Scientist: The target is a DUF7352 domain-containing protein from Rhodococcus ruber. The site spans several strands and neighbouring loops, and the binder is a nanobody, numbered sequentially along its chain.

Target: MTRRVLRCTIAIDDYNTVTLPDDAKIVHTAPCRIQPNERIDIWYETSSPTQRLWTRIHVEGTGHPIAESTTHIGTVVCPNGLVWHLYLDNDPEESR

Starting nanobody: EVQLVESGGGLVQAGGSLRLSCVASGITLVDYFMAWYRQPPGNERDWVATILGDDTNYADSVKGRFTVSRDNAKNTLYLQMNSLEPEDTATYYCWDNDYEIWGQGTLVTVSS

Predicted starting complex, target first:
């Protein structure tokens, strides 16, 4: 399987549920190219892009509590000056 | 191979309507985060509209006239263009966020 980097985009919200491949490795996060104060781009490596799991991503402001059983995947500084910290749930669920 | 293919462009009179299609092949559209861009002759590529799932957003110059929609069964994104004006003349491109790929473009010419 050819390994490649793909992108998904989430809203800046308390919770986001996205599908990611079960072998996904988050490699970068940045404010969305199109809506940089409302959305965040997340890049991930995968070689199996079609087998996906439902995954929660937590978006937290500085100083806010971090949910247990999560892993930091990035911190973004948006053009409006707000800073968001991204945490991936460690226990994803199968899509369906 | 992963491709986006636009179609539906052509010559149309001012005030007319046109529907563009963008068919994705070699991928399953997952997030449905896609956009339409256009490049007027001699100008840079400009953003027209974005869809993410069922959320749509439009450039001010096309609001109320253009509508983005999708057909998941056909793996297709649409751009319905109404009340066309000569300044809408451009090559229209489809773009997918997940794969960061562009289609080849389809030319729309609006005559007065």
């Amino acid at each position: 399987m050819t390994r490649r980097v793909l992108r998904c985009t989430i809203a800046i919200d308390d919770y986001n549920t996205v599908t990611l491949p079960d072998d996904a490795k988050i490699v970068h996060t940045a404010p969305c190219r199109i809506q940089p104060n409302e959305r965040i781009d997340i890049w991930y490596e995968t070689s199996s892009p079609t087998q996906r799991l439902w995954t929660r991503i937590h978006v937290e402001g500085t100083g806010h509590p971090i949910a247990e059983s999560t892993t930091h995947i990035g911190t973004v500084v948006c053009p409006n000056g707000l800073v968001w910290h991204l945490y991936l749930d460690n226990d994803p669920e199968e899509s369906r | 191979e992963v491709q986006l293919v636009e179609s539906g462009g052509g010559l149309v009179q001012a005030g007319g309507s046109l529907r563009l299609s963008c068919v994705a092949s070699g991928i399953t559209l997952v997030d449905y985060f896609m956009a339409w861009y256009r490049q007027p002759p001699g100008n840079e590529r400009d953003w027209v509209a974005t869809i993410l799932g069922d959320d749509t957003n439009y450039a001010d110059s096309v609001k109320g006239r253009f509508t983005v929609s999708r057909d998941n069964a056909k793996n297709t994104l649409y751009l319905q263009m109404n009340s066309l004006e000569p300044e809408d003349t451009a090559t229209y491109y489809c773009w997918d966020n997940d794969y960061e790929i562009w289609g080849q473009g389809t030319l729309v010419t609006v005559s007065s």

Colleague: Every structure and binding change here is a computed prediction, not a measurement. Each variant is compared with the template, the best design so far.

Scientist: Do D98N and Y99W undermine what the starting design does well?

Colleague: No, they build on it, with a large predicted gain. In CDR3, Asn98 keeps the backbone pairing with target Arg7 and adds hydrogen bonds to that backbone and target Tyr44, plausibly because an amide can donate where aspartate cannot. Tyr99 lies against target Leu6, whereas the broader Trp99 also covers Arg4 and Pro49. Both mutations enter the template.

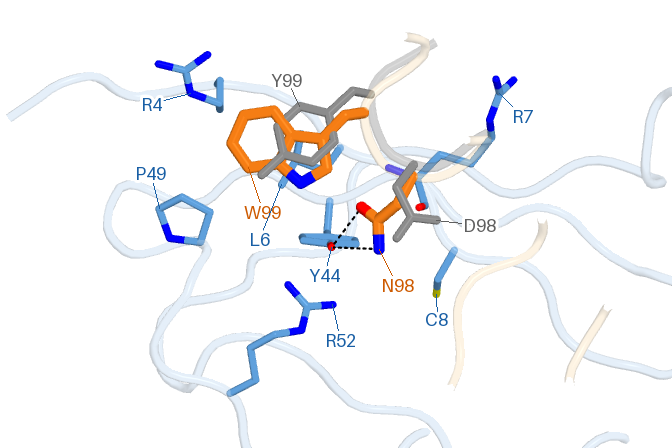
D98N and Y99W near target Leu6, Arg7 and Tyr44, with old side chains gray, new ones orange and target residues blue. Only one of the repeated predictions is pictured each time, with dashes for its possible hydrogen bonds; the discussion ignores those that don't recur across predictions.

Scientist: True or false: the F33I, N97Q variant would outperform the template.

Colleague: False, it is predicted to underperform badly, with no reliable pose. In the template, CDR1's Phe33 rests against target Thr9, Cys32, Ile34 and Arg39, while CDR3's Asn97 hydrogen-bonds to target Arg7 and Thr9. Losing the ring or lengthening the amide could spoil that fit.

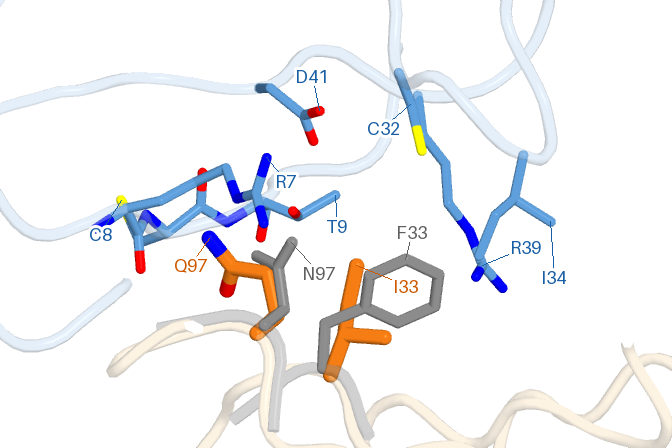
F33I and N97Q overlaid on the template pose, near target Arg7, Thr9 and Ile34.

Scientist: Do L29F and E100D disrupt association?

Colleague: No, the model says they promote it. The shorter Asp100 keeps the salt bridge to target Arg7 and packs against it, though the bridge to target Arg33 is absent here. Binder Asn98 gains a hydrogen bond to target Arg52. Position 29 makes no steady contact either way, so its role is unexplained. Both mutations carry forward.

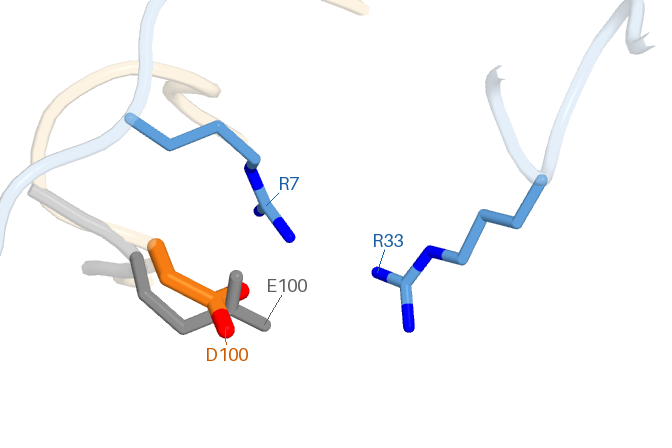
E100D beside target Arg7 and Arg33.

Scientist: If we make V30D, D31Q, T50L and L52F, do we lose affinity?

Colleague: No, we are predicted to gain it. Asp30 trades a glancing touch on target Thr19 for a salt bridge with target Arg52, while Gln31 has no steady partner. In CDR2, Leu50 extends threonine's contact with target Ile34 to Arg39, and Phe52 spreads beyond Arg39 onto target Thr9, Ile10 and Ala11. Charge pairing and fuller packing may both help. This becomes the template.

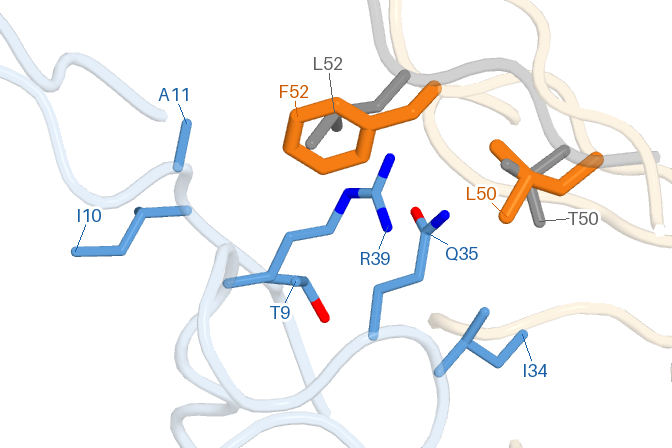
T50L and L52F near target Thr9, Ile10, Ala11, Ile34 and Arg39.

Scientist: For L50F, F52Q, N97R and N98H, which way does binding move?

Colleague: Sharply downward in the prediction, with no dependable pose. The CDR2 packing and CDR3 hydrogen bonds are altered together. Arg97 would bring positive charge beside target Arg7, one possible cause among several.

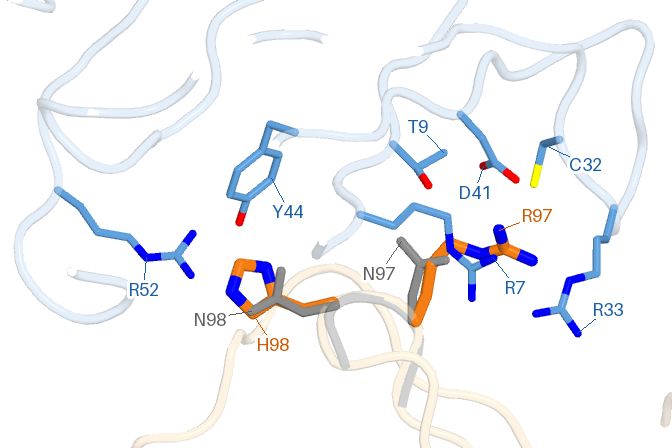
N97R and N98H overlaid on the template pose, near target Arg7, Thr9 and Tyr44.

Scientist: Do L50E and F52D undermine the template?

Colleague: Yes, severely: the model cannot place this variant with confidence. Acids might seem suited to target Arg39, but the template's Leu50 and Phe52 also cover target Ile34, Ile10 and Ala11. Burying charge there is probably costly.

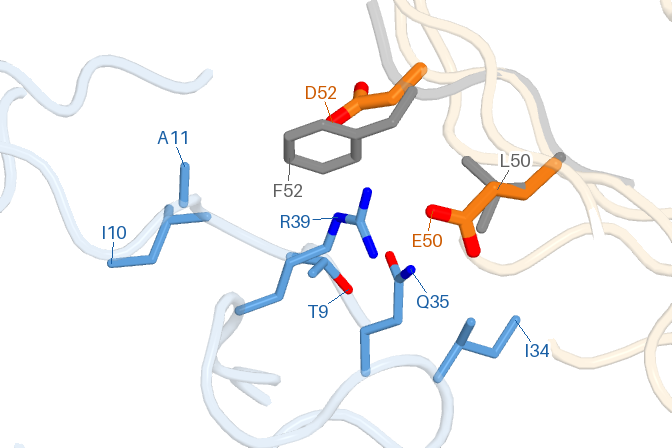
L50E and F52D overlaid on the template pose, near target Ile10, Ile34 and Arg39.

Scientist: True or false: F52L with W99F would outperform the template.

Colleague: False, it is expected to underperform. Leu52 still meets target Thr9 and Arg39 but misses Ile10 and Ala11. Phe99 keeps target Leu6 but loses Arg4 and Pro49. Both remain hydrophobic, suggesting that size matters too.

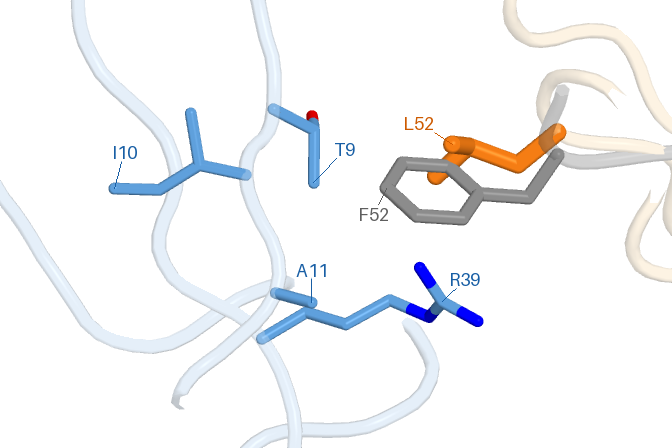
F52L beside target Thr9, Ile10, Ala11 and Arg39.

Scientist: Do D30G, L50T, F52L and N98H disrupt association?

Colleague: Yes, predicted association weakens. Gly30 gives up the salt bridge to target Arg52, binder Thr50 no longer reaches target Arg39, and Leu52 only grazes the surface. His98 preserves the backbone pairing with target Arg7 and the bond to Tyr44, but not the one to Arg52.

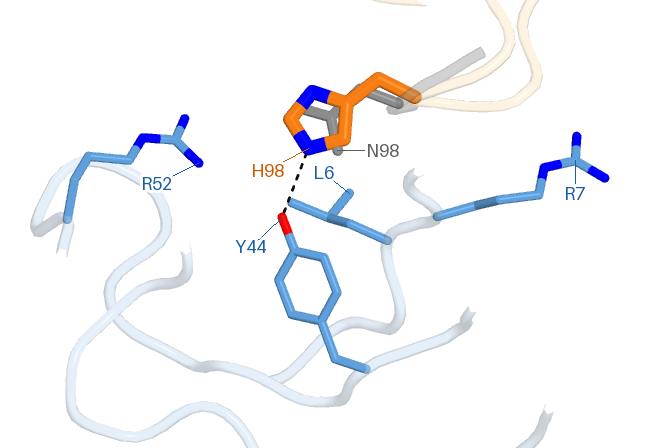
N98H among target Leu6, Arg7, Tyr44 and Arg52.

Scientist: If we make T28I, F52L, N97D and D100S, do we lose affinity?

Colleague: Yes, predicted affinity falls steeply, and no trustworthy pose emerges. In the template, Thr28 touches target Thr50, and Asp100 pairs with target Arg7 and, in this model, Arg33. Serine cannot form those salt bridges, Asp97 lacks asparagine's side-chain donor, and the ring at 52 is gone.

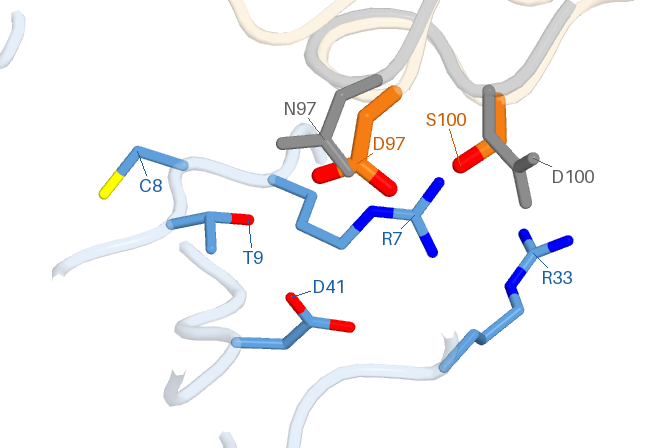
N97D and D100S overlaid on the template pose, near target Arg7, Thr9 and Arg33.

Scientist: Which direction does binding take with F33P, F52L, N98G and D100E?

Colleague: Far downward, by the model, which finds no convincing arrangement. The rings at 33 and 52, which flank target Thr9 and Arg39, both disappear, and glycine cannot make Asn98's side-chain bonds. Glu100 occurs in earlier well-placed designs, so it is a less likely cause.

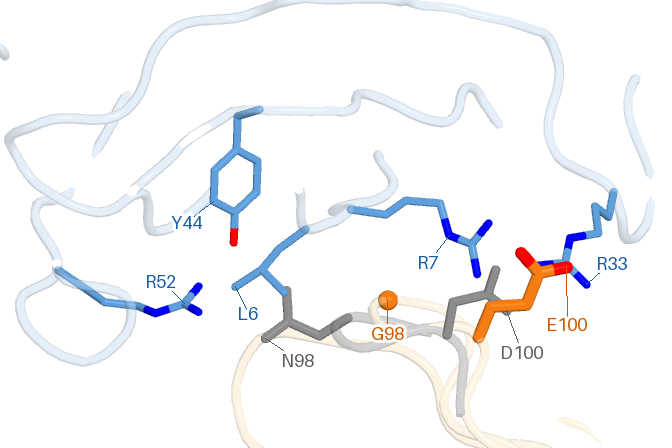
N98G and D100E overlaid on the template pose, near target Arg7, Arg33 and Tyr44.

Scientist: Do D30K, F33S, F52V and N97D undermine the template?

Colleague: Yes, the predicted loss is large and the pose uncertain. Lys30 would put a like charge near target Arg52. Serine and valine offer much less packing surface than the phenylalanines, and Asp97 changes the bonding available to target Arg7 and Thr9.

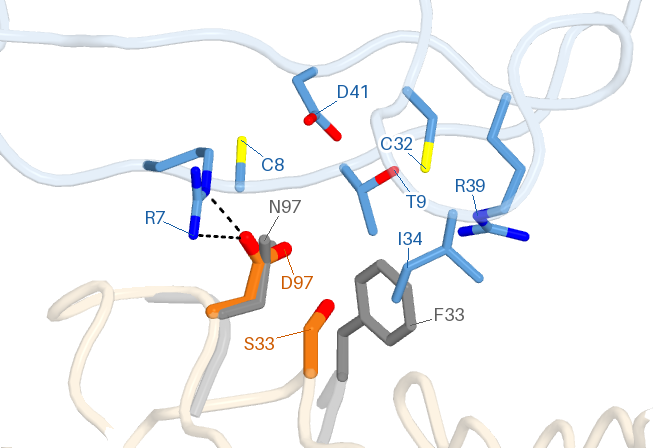
F33S and N97D near target Arg7, Thr9, Cys32 and Ile34.

Scientist: True or false: D30Y, N97Q, N98Q and W99D would outperform the template.

Colleague: False, it is predicted to fall far short, without a credible pose. Glutamines keep the amide chemistry, but their extra length may misplace it along target Arg7. Asp99 suits target Leu6 and Pro49 poorly, and Tyr30 cannot form a salt bridge.

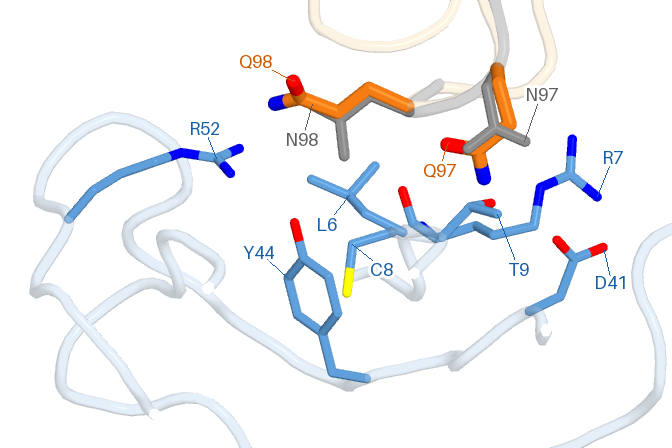
N97Q and N98Q overlaid on the template pose, near target Arg7, Thr9 and Tyr44.

Scientist: Do N57H and N97S disrupt association?

Colleague: Yes, heavily in the model, leaving no settled pose. The template's Asn57, in CDR2, hydrogen-bonds to target Arg39. Serine may be too short to replace Asn97 between target Arg7 and Thr9, though the histidine could share responsibility.

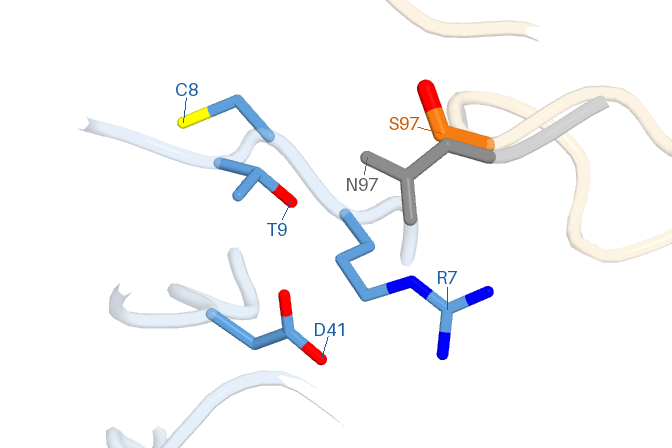
N97S overlaid on the template pose, near target Arg7 and Thr9.

Scientist: If we make F33Y, L50Y, N57Q and W99V, do we lose affinity?

Colleague: Yes, a great deal is predicted to be lost, and the binder shifts. Tyr33 keeps target Thr9 and Ile34 but loses Cys32 and Arg39. Tyr50 and Val99 merely brush the target, and Gln57 drops the bond to Arg39. Binder Thr28 finds new backbone bonds to target Pro49 and Thr50, which apparently do not compensate.

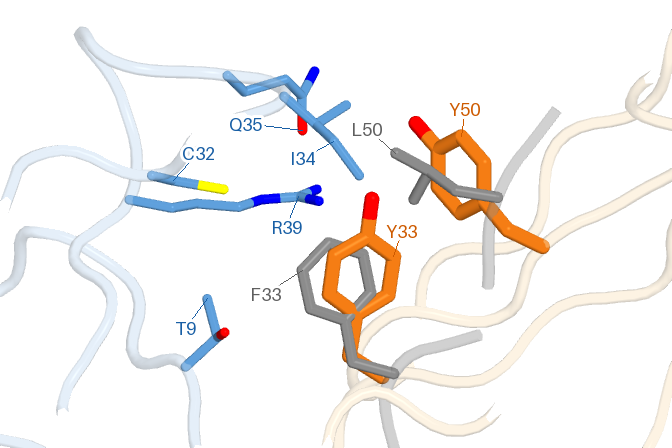
F33Y and L50Y near target Thr9, Cys32, Ile34 and Arg39.

Scientist: Which way does binding go with A35I and F52G?

Colleague: Downward: predicted binding deteriorates. Ile35 only skims target Ile34, as alanine does, while Gly52 abandons the patch from target Thr9 to Ala11. Binder Asp30 also loses its salt bridge, so the effects seem to spread.

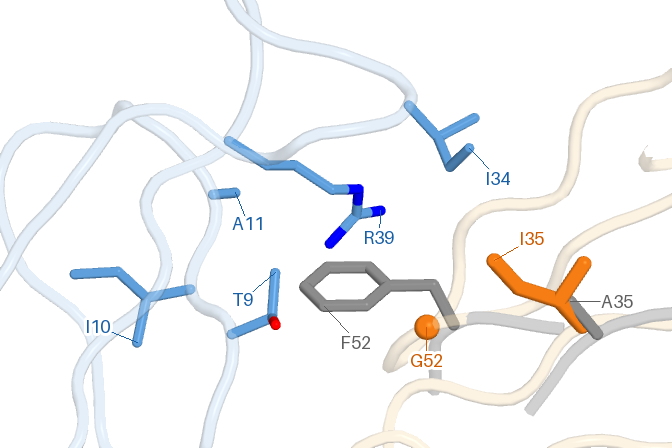
A35I and F52G near target Thr9, Ile10, Ala11 and Ile34.

Scientist: Do D30N, F33I, N98S and D100N undermine the template?

Colleague: Yes, greatly, according to a prediction with no firm pose. Neutral amides replace the acids that pair with target Arg52, Arg7 and Arg33. Ile33 lacks the ring, and Ser98 may not reach target Tyr44.

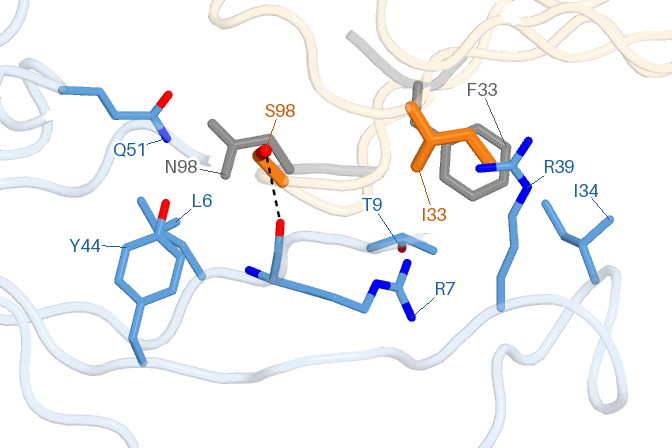
F33I and N98S near target Arg7, Thr9, Ile34 and Tyr44.

Scientist: True or false: T28E, F33W, L50A and D100R would outperform the template.

Colleague: False, it is expected to do far worse, and its placement is unresolved. Arg100 would face target arginines, Trp33 may crowd target Ile34, and Ala50 offers that residue little cover. Glu28 puts charge at the contact with target Thr50.

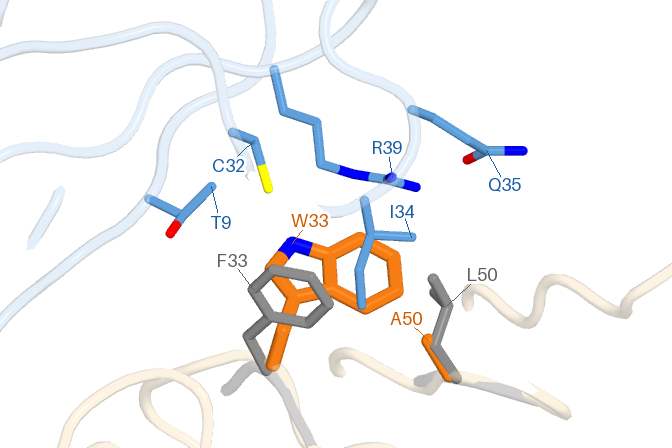
F33W and L50A overlaid on the template pose, near target Cys32, Ile34 and Arg39.

Scientist: Which design is best overall?

Colleague: The one carrying L29F, V30D, D31Q, T50L, L52F, D98N, Y99W and E100D. Its modelled interface is confident, and its predicted binding is far better than the starting design's.

Final nanobody: EVQLVESGGGLVQAGGSLRLSCVASGITFDQYFMAWYRQPPGNERDWVALIFGDDTNYADSVKGRFTVSRDNAKNTLYLQMNSLEPEDTATYYCWDNNWDIWGQGTLVTVSS

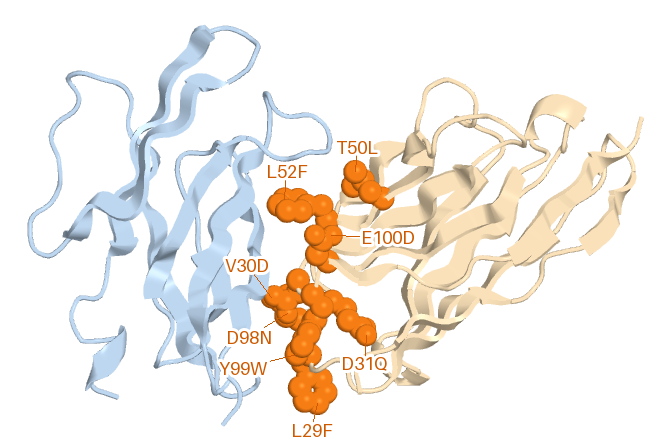
The final complex, target pale blue and binder pale orange, with side chains that differ from the start as orange spheres.

Scientist: So what does this target want from a binder?

Colleague: The predictions favor short amides at binder positions 97 and 98, bonding to target Arg7, Thr9 and Tyr44, and tryptophan at 99 over target Arg4, Leu6 and Pro49. They favor phenylalanines at 33 and 52 with leucine at 50, covering the surface around target Thr9, Ile34 and Arg39. Aspartates at 30 and 100 pair with the target's arginines.

They disfavor positive charge near those arginines, acids on the hydrophobic patches, and smaller side chains at 52 and 99. Every variant replacing Phe33 or Asn97 fares far worse, although mutations always come in groups, so each position's share remains an inference.